Target, a BFN domain-containing protein (possibly one domain of it) from unclassified Candidatus Micrarchaeota: MKLSTEGKPFRIGLDLASTNVPSLVGELRSKKFTGYLALCVKGRSGVEEAQALFDAGKIVACTYEYYKYEVLIEGEPAFKRLINACAAGYGVVDTYSLDEDALHLALVGNERAVFLAGDKPVQPPKVFSAALEEEAKALMEAQREDLLKKYKLANLKQVQK

Starting design, a 63-residue minibinder: MSDYDLKRFQRYAHLIYHYKVKPKGISLEKVMEAAEEVLEEHPELQKPKSMDELFEKVVERLQ

Structure prediction before any mutation:
Amino acid sequence: MKLSTEGKPFRIGLDLASTNVPSLVGELRSKKFTGYLALCVKGRSGVEEAQALFDAGKIVACTYEYYKYEVLIEGEPAFKRLINACAAGYGVVDTYSLDEDALHLALVGNERAVFLAGDKPVQPPKVFSAALEEEAKALMEAQREDLLKKYKLANLKQVQK
Amino acid sequence: MSDYDLKRFQRYAHLIYHYKVKPKGISLEKVMEAAEEVLEEHPELQKPKSMDELFEKVVERLQ
């Protein structure tokens, strides 16, 4: 997630193994928290990071990044991955508060990450699943192949002159 | 390093701390120092895709 403005620390360096993320999200909702949550986990193949924006306690945007593959997932698919990541064996949770202007800038800079969360619960599975990583790898491979096709088409158009 | 990169770096240091070294009594401050030294020696590891290598080098340095 692209953030152009410094957030103010709210709760930093929380050990995922001793943190109930559903309860934390519920607390943020009841406090009408405005800011972001970052969840960094050790996944099967490498470090993964979820970020969620809160507007007055409501999750309004989410990103999920697989650092090893340089894949960024945005919106509701990222939120699904955040929920799965809460079940990871090793992770850290940070929360930072943002003022209204900083939140607005974050939303403008991350339009693809915006989604309507509604009252969806953060209910993690009992076991962290690597199936979502396999989907992300397939997405990376498809995006790479699509870019190669576009590059080949652009070169063919130049040659036709 | 941007502010965003600094916050990401701090999160990674906390991950190493909780995962590998907290049970050994090694402080977060020592983890931060080791990570800074590793990044000074290996500036290319500041990229997010290199975080697993960064973790390995920091843990190795703290042994």
């Amino acid at each position: 997630m692209k953030l152009s403005t410094e957030g103010k620390p709210f709760r930093i360096g929380l050990d995922l193994a001793s943190t109930n993320v559903p309860s934390l999200v519920g607390e943020l909702r009841s406090k009408k928290f405005t800011g972001y949550l970052a969840l960094c986990v050790k996944g099967r193949s490498g470090v993964e990071e979820a970020q969620a924006l809160f507007d007055a306690g409501k999750i309004v945007a989410c990103t999920y990044e697989y650092y090893k593959y340089e894949v960024l997932i945005e919106g509701e698919p990222a939120f699904k991955r955040l929920i799965n990541a809460c079940a990871a064996g090793y992770g850290v949770v940070d929360t930072y508060s943002l003022d209204e202007d900083a939140l607005h800038l974050a939303l403008v800079g991350n339009e693809r990450a915006v989604f309507l969360a509604g009252d969806k619960p953060v209910q993690p599975p009992k076991v962290f699943s690597a199936a979502l990583e396999e989907e992300a790898k397939a997405l990376m491979e498809a995006q790479r192949e699509d870019l190669l096709k576009k590059y080949k088409l652009a070169n063919l158009k130049q040659v036709q002159k | 390093m941007s502010d965003y990169d600094l916050k990401r770096f701090q999160r990674y240091a906390h991950l190493i701390y909780h995962y590998k070294v907290k049970p050994k009594g090694i402080s977060l401050e020592k983890v931060m120092e080791a990570a800074e030294e590793v990044l000074e020696e290996h500036p290319e590891l500041q990229k997010p895709k290199s975080m697993d290598e960064l973790f390995e080098k920091v843990v190795e340095r703290l042994q």

The site is mostly a face of target strands, bearing Cys40, Val47 and Val92 alongside the charged Lys42, Glu49 and Asp94, with Tyr67 and Tyr90 nearby. The binder lays its first helix across this face and adds contacts from a loop and its third helix. All structures and binding effects here are computed predictions, not laboratory measurements. Each round makes substitutions in the incumbent, the best binder so far, and is judged against it.

Round 1 tries Tyr4→Gln/Tyr19→Leu/Pro48→Tyr, and predicted binding is much weaker. In the starting binder, Tyr19 rests on target Tyr90, loop residue Pro48 rests on target Tyr67, and Tyr4 only grazes the surface. The variant cannot be placed reliably, so the loss cannot be traced to any one change.

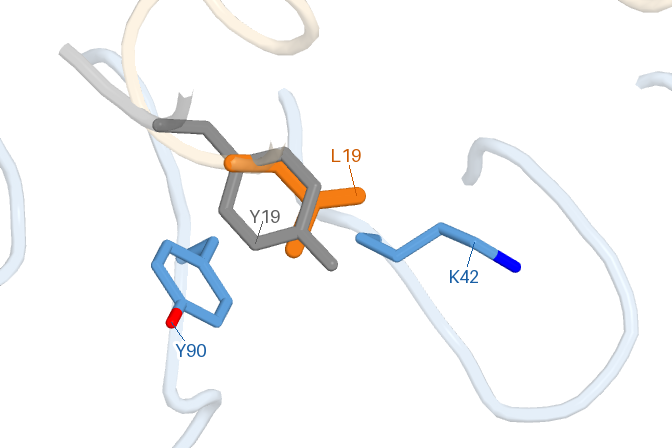
Tyr19→Leu near target Lys42 and Tyr90, with the old side chain gray, the new one orange and target residues blue. Only one of the repeated predictions is pictured each time, with dashes for its possible hydrogen bonds; the text goes by what most predictions agree on, which may be fewer bonds.

In round 2, His14→Tyr/Leu15→Ala is computed to be unfavorable. On the first helix, His14 lies against target Gly13 and Val92, and Leu15 covers target Tyr90, Gly91 and Val92. No dependable binding mode emerges. Alanine may be too small to cover that patch, though its effect is not separated from the tyrosine's.

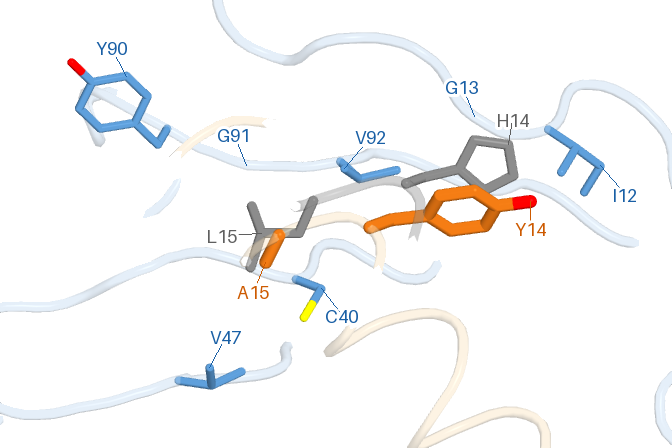
Leu15→Ala and His14→Tyr near target Gly13, Tyr90, Gly91 and Val92.

Lys7→Arg/Arg11→Phe, in round 3, is predicted to be very harmful. Binder Lys7 touches target Glu6 and Tyr96, while Arg11 lies over target Ala38 and Cys40 and forms salt bridges with Glu49 and Asp94. The variant's position is uncertain. Arginine preserves the charge at 7, but phenylalanine cannot pair with acids, making position 11 the likelier cause.

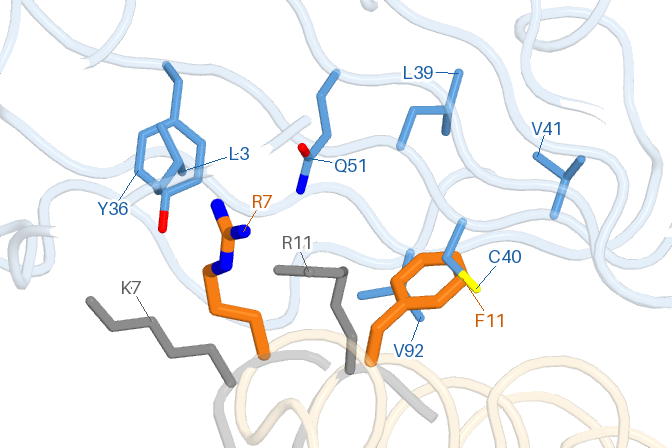
Arg11→Phe and Lys7→Arg, laid onto the earlier design's pose, near target Tyr36, Cys40 and Val92.

Round 4 brings His14→Pro/Leu15→Ile/Met51→Ile, which is computed to be strongly unfavorable. The changes affect the first helix where it meets target Val92, and the third where Met51 meets target Val47. No trustworthy complex results. Proline lacks the backbone NH that a helix needs and could distort this one, although the isoleucines may contribute too.

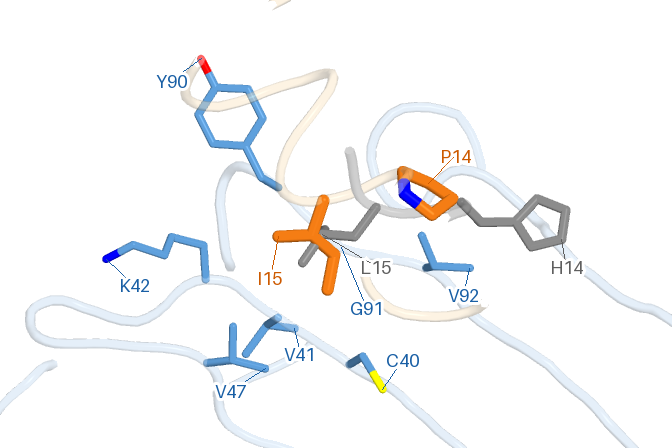
Leu15→Ile and His14→Pro near target Cys40, Tyr90 and Val92.

With Tyr12→Ala/Tyr19→Trp in round 5, predicted binding is about the same, and the incumbent stays. Binder Tyr12 contacts target Cys40 and Val47 and hydrogen-bonds to Tyr67, whereas alanine just brushes Cys40. Trp19 keeps target Tyr90 and also reaches Lys42. Elsewhere, binder Tyr4 gains contacts and Asp52 loses its salt bridge to target Lys42. Either gains offset losses, or the ring at 12 matters less than its contacts suggest.

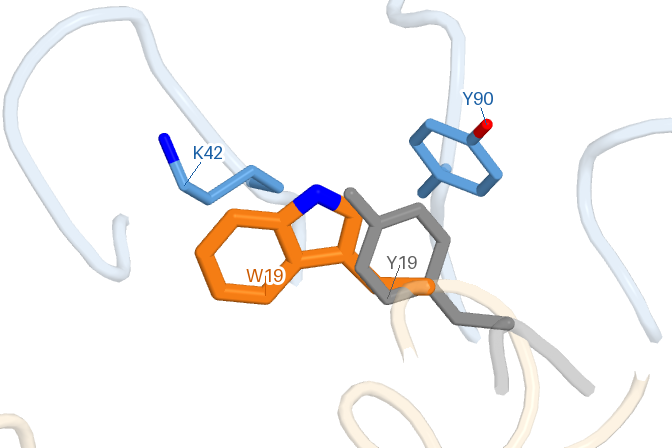
Tyr19→Trp beside target Lys42 and Tyr90.

Round 6, Lys49→Arg/Asp52→Tyr, gives weaker predicted binding. In the binder's loop, Arg49 turns a simple contact with target Glu70 into a salt bridge. On the third helix, Tyr52 lies against target Lys42, Gly46 and Val47, but gives up the aspartate's salt bridge to Lys42 and hydrogen bond to the Val47 backbone. Those polar losses plausibly outweigh the gain.

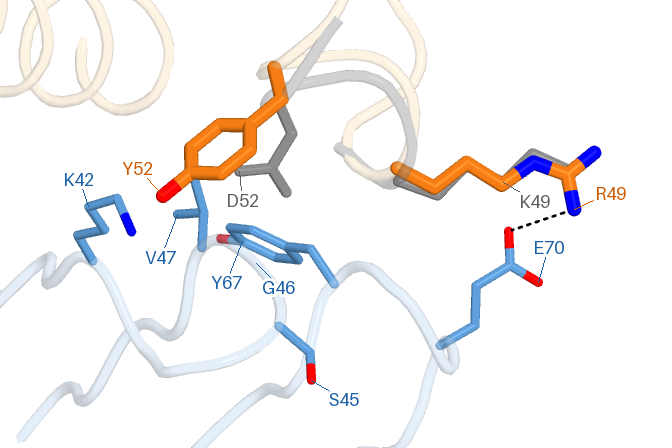
Asp52→Tyr and Lys49→Arg near target Lys42, Gly46, Val47 and Glu70.

For Arg11→His/Met51→Arg in round 7, predicted binding is far weaker, with no reliable placement. Histidine is shorter than arginine and mostly neutral, so it is a poor partner for target Glu49 and Asp94. Arg51 meanwhile puts a charge where methionine touches the hydrophobic target Val47. Either could account for the result.

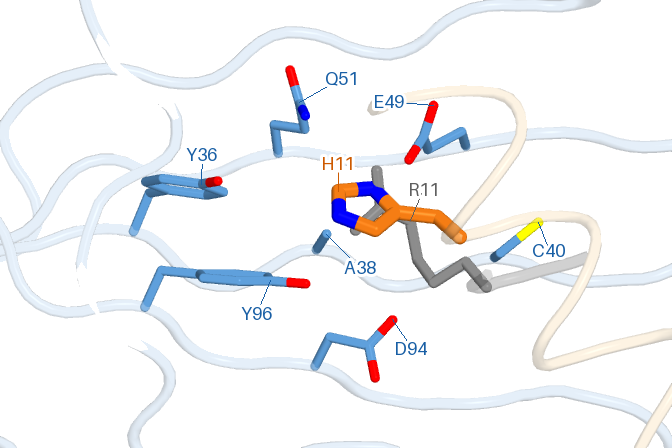
Arg11→His near target Cys40, Glu49 and Asp94.

Round 8 tests Lys7→Met alone, which is predicted to be harmless but no improvement, so the incumbent is unchanged. Methionine keeps the contact with target Tyr96 and lets go of Glu6, with small rearrangements further along the helix. In this pose, the lysine's charge appears to add little.

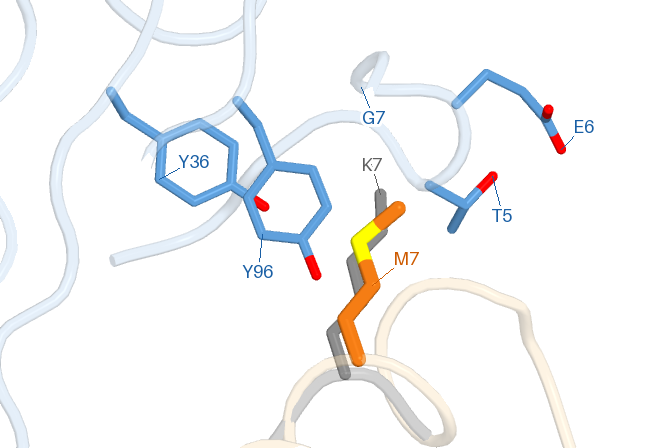
Lys7→Met near target Glu6 and Tyr96.

In round 9, Lys7→Arg/Leu15→Val/Asp52→Glu is computed to be favorable and becomes the incumbent. The binder shifts on the target. Arg7 stays against target Tyr96 and forms a salt bridge with Asp94. Val15 keeps target Tyr90 but trades Gly91 and Val92 for Cys40, Lys42 and Val47. Glu52 has no stable contact, in place of the aspartate's polar bonds. The smaller valine may let the helix reseat while arginine engages the acidic patch, but the gain belongs to the set.

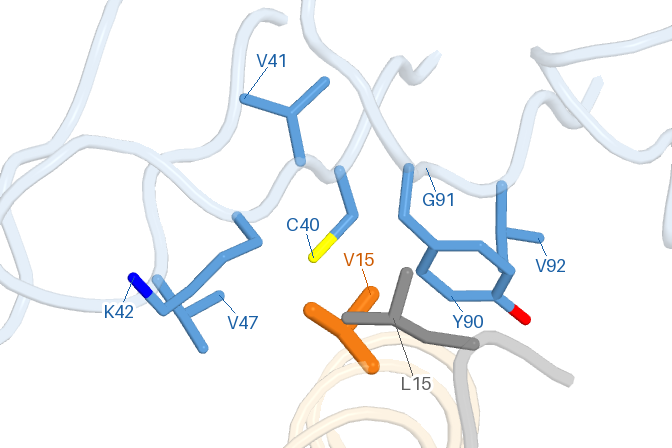
Leu15→Val among target Cys40, Lys42, Val47, Tyr90 and Val92.

Tyr12→Ala/Tyr19→Glu, in round 10, is predicted to be helpful, and both substitutions carry forward. Ala12 retains target Val47 and loses Tyr67. Binder Tyr19 merely leans on target Lys42 in the shifted pose, whereas Glu19 adds a salt bridge to it. Binder Ile16 now reaches that lysine too. Since Ala12 brings no net gain alongside tryptophan in round 5, the new charge pair is an appealing explanation, though the pose also differs between these rounds.

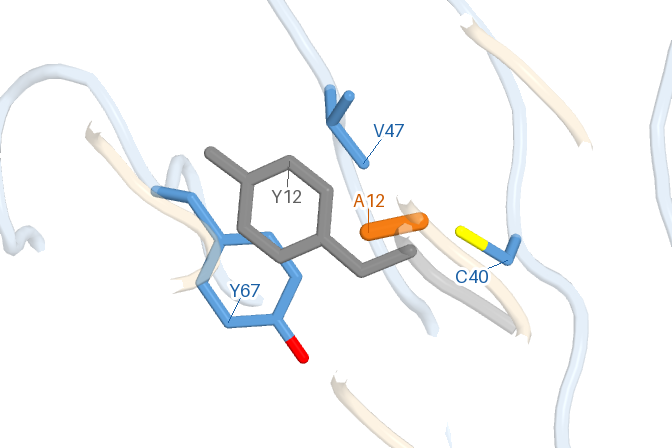
Tyr12→Ala near target Cys40, Val47 and Tyr67.

Round 11 makes the single substitution Asp3→Leu; predicted binding is stronger, and this is the new incumbent. Near the start of the first helix, Asp3 sits against target Glu6, placing like charges together. Leucine keeps the contact and presumably removes the repulsion. Further along, binder Val15 picks up target Gly91 and Glu19 picks up Tyr90.

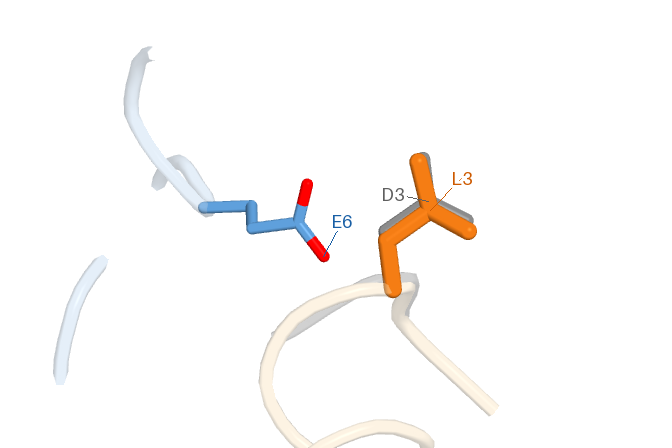
Asp3→Leu beside target Glu6.

In round 12, Glu19→Leu/Lys49→Glu is predicted to be harmful. Leu19 still touches target Lys42 and Tyr90 but cannot form the salt bridge. Binder Lys49, which in the incumbent pairs with target Glu70, becomes an acid that remains against Tyr67 and Glu70 and lies close to Glu65. Lost charge pairing and added repulsion probably outweigh a new hydrogen bond from binder His14 to target Tyr90.

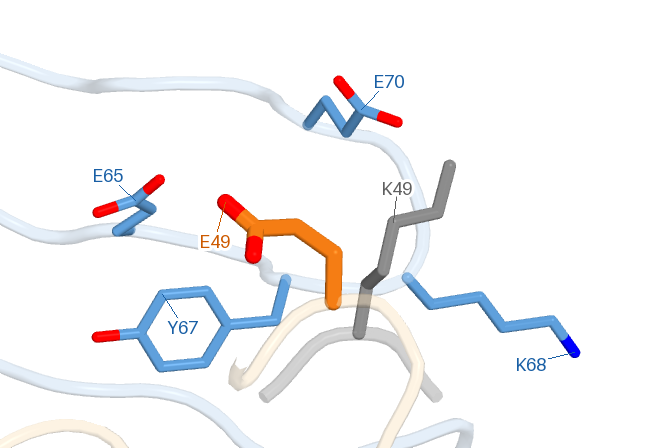
Lys49→Glu near target Glu65, Tyr67 and Glu70.

Round 13 introduces Arg7→Ala/Arg11→Lys, and predicted binding falls sharply. The variant has no well-defined position. Alanine cannot reproduce Arg7's salt bridge to target Asp94 or its hydrogen bond to Tyr96. Lysine keeps the charge at 11 but lacks the broad guanidinium group that may be needed to span target Glu49 and Asp94.

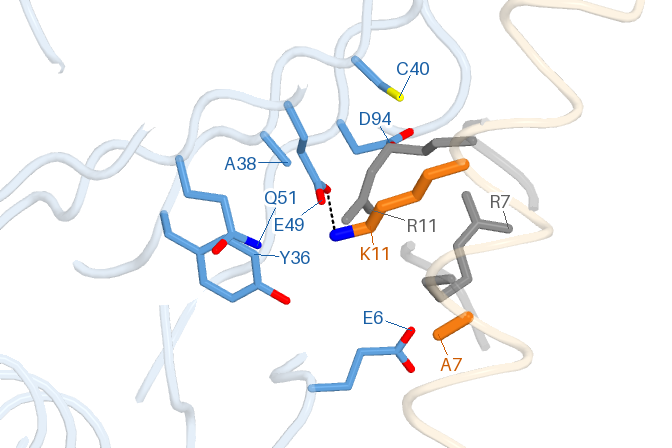
Arg11→Lys and Arg7→Ala near target Glu6, Glu49 and Asp94.

Arg11→Leu/Glu52→Arg, in round 14, is computed to be highly unfavorable, again without a credible placement. Leucine offers nothing to target Glu49 and Asp94. Binder Glu52 by now forms a salt bridge with target Lys42, so arginine there would turn attraction into repulsion. Both changes work against the charge pattern of the site.

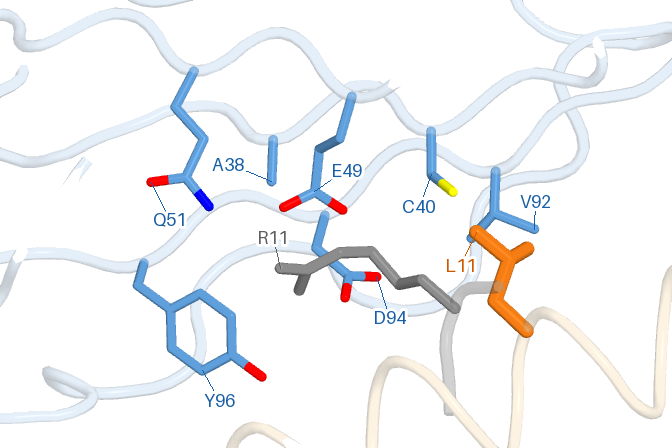
Arg11→Leu, laid onto the earlier design's pose, near target Cys40, Glu49 and Asp94.

Round 15 tries Arg7→Glu/Lys49→Leu, with much weaker predicted binding. Glu7 touches target Tyr96 and hydrogen-bonds to Tyr36, but the salt bridge to Asp94 is gone. Leu49 stays beside target Glu70 without pairing with it. A neutral residue at 7 is tolerated in round 8, in the earlier pose, so the damage may come from placing an acid in acidic surroundings, from losing Lys49, or from both.

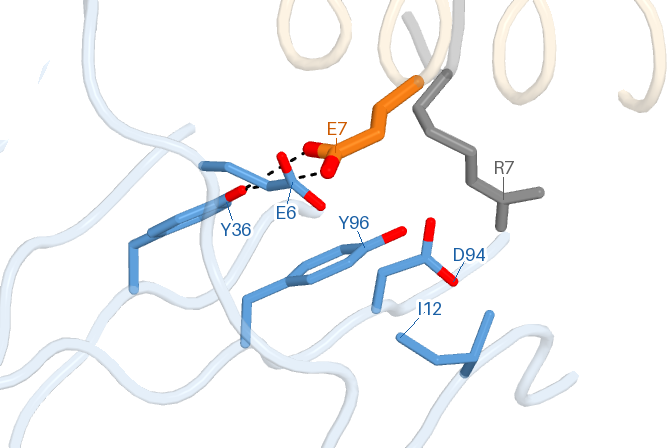
Arg7→Glu near target Glu6, Tyr36, Asp94 and Tyr96.

In round 16, Glu19→Ile/Pro48→Ile/Glu52→Tyr is predicted to be very harmful. Ile48 touches target Tyr67 as proline does. Ile19 keeps only a plain contact with target Lys42, and Tyr52 rests on Gly46, leaving that lysine without either acidic partner. This is a likely cause, together with the loss of the salt bridge between binder Arg7 and target Asp94.

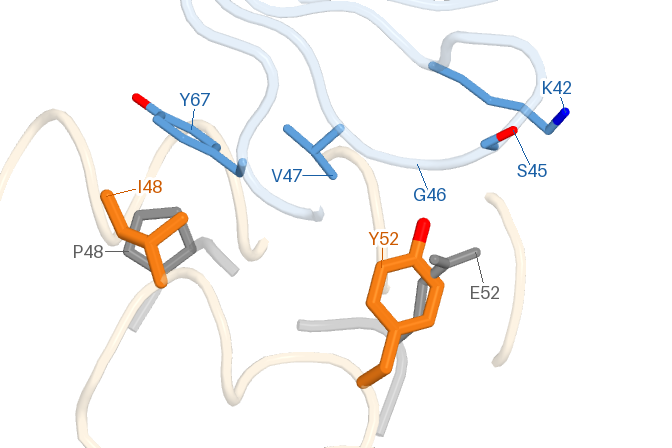
Glu52→Tyr and Pro48→Ile near target Lys42, Gly46 and Tyr67.

With Arg11→Lys/Glu19→Arg in round 17, predicted binding is far weaker and the arrangement of the complex is uncertain. Arg19 would face target Lys42 with a like charge, and Lys11 may again be unable to hold both target Glu49 and Asp94. Binder Arg7 is intact this time, so keeping it is not enough to rescue this pair.

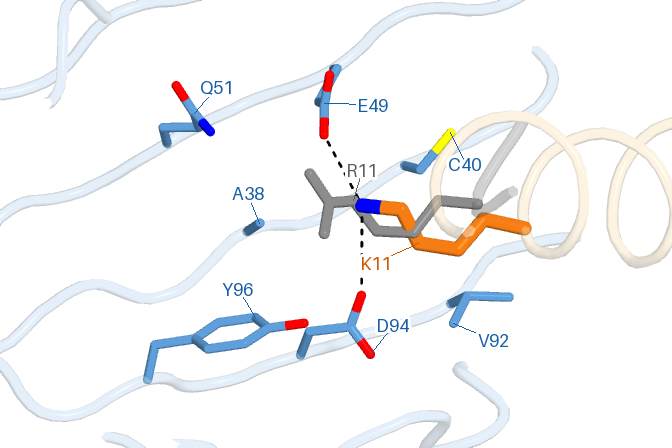
Arg11→Lys near target Cys40, Glu49 and Asp94.

Round 18, Val15→Ile/Glu19→Met, is computed to be strongly unfavorable. Ile15 keeps the valine's contacts with target Cys40, Val41, Lys42, Tyr90 and Gly91 and adds Val47. Met19 touches target Lys42 but loses the salt bridge and Tyr90. Neighboring binder residues also slip, Ala12 from target Val47 and Ile16 from Lys42. The extra methyl group may crowd the helix, compounding the missing charge pair.

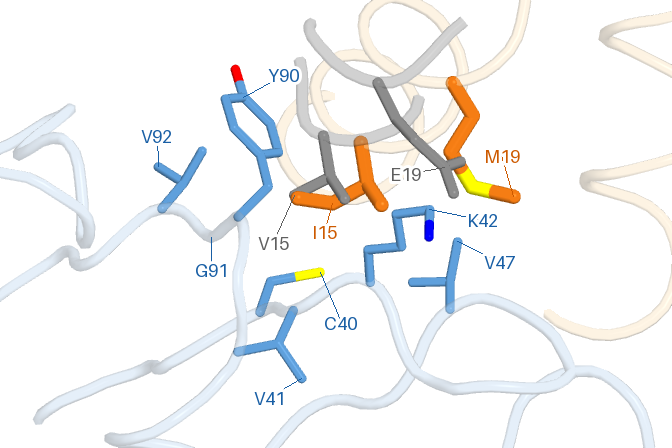
Val15→Ile and Glu19→Met near target Cys40, Lys42, Val47 and Tyr90.

In round 19, Tyr4→Ala/His14→Tyr gives stronger predicted binding and replaces the incumbent. Ala4 abandons the tyrosine's contacts with target Met1, Leu3, Tyr36 and Gln51, hydrogen bonds included; the contacts do not explain why this is tolerated. Where His14 only skims target Val92, the longer Tyr14 rests against it and hydrogen-bonds to Asp15, which may supply the gain. That makes Leu15→Ala the more suspect change in round 2, although the background there differs.

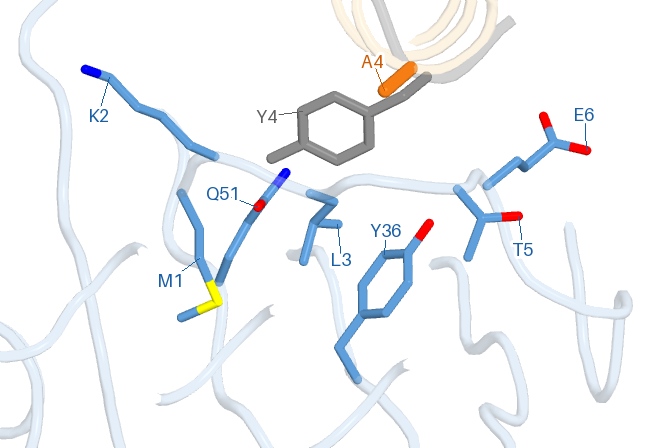
Tyr4→Ala near target Met1, Leu3, Tyr36 and Gln51.

The best design overall comes from round 19 and carries Asp3→Leu/Tyr4→Ala/Lys7→Arg/Tyr12→Ala/His14→Tyr/Leu15→Val/Tyr19→Glu/Asp52→Glu. Its interface is modelled with confidence, and its predicted binding is much stronger than the starting design's.

Final design: MSLADLRRFQRAAYVIYHEKVKPKGISLEKVMEAAEEVLEEHPELQKPKSMEELFEKVVERLQ

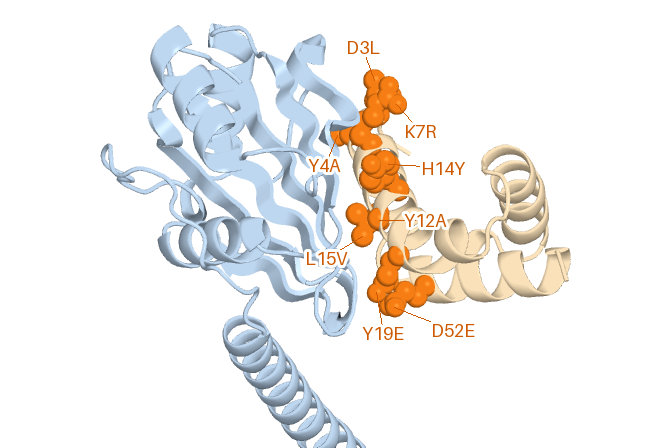
The whole final complex, with the target pale blue, the binder pale orange and side chains that differ from the start as orange spheres.

The predictions favor a binder whose first helix matches the target's charges on either side of a compact hydrophobic center. Binder Arg11 appears central, pairing with target Glu49 and Asp94. Every variant that replaces it, even with lysine, loses a reliable placement, though each also carries another substitution. Binder Arg8 supports it at target Glu49, and Arg7 pairs with target Glu6 in the final model. Target Lys42 is best met by acids, binder Glu19 and Glu52, and target Glu70 by a base at binder position 49.

In the center, the predictions favor valine at binder position 15, over target Cys40 and Tyr90, flanked by Ala12 and Ile16 against target Val47. Tyrosine at 14 suits target Asp15 and Val92, and binder Pro48 stays against target Tyr67. The large rings at binder positions 4 and 12 appear dispensable. The clearest single lesson is to use a neutral residue such as leucine at binder position 3, rather than an acid facing target Glu6. The combined substitutions also argue against acids at 7 and 49, bases at 19 and 52, proline within the first helix, and trading a salt bridge for extra hydrophobic contact.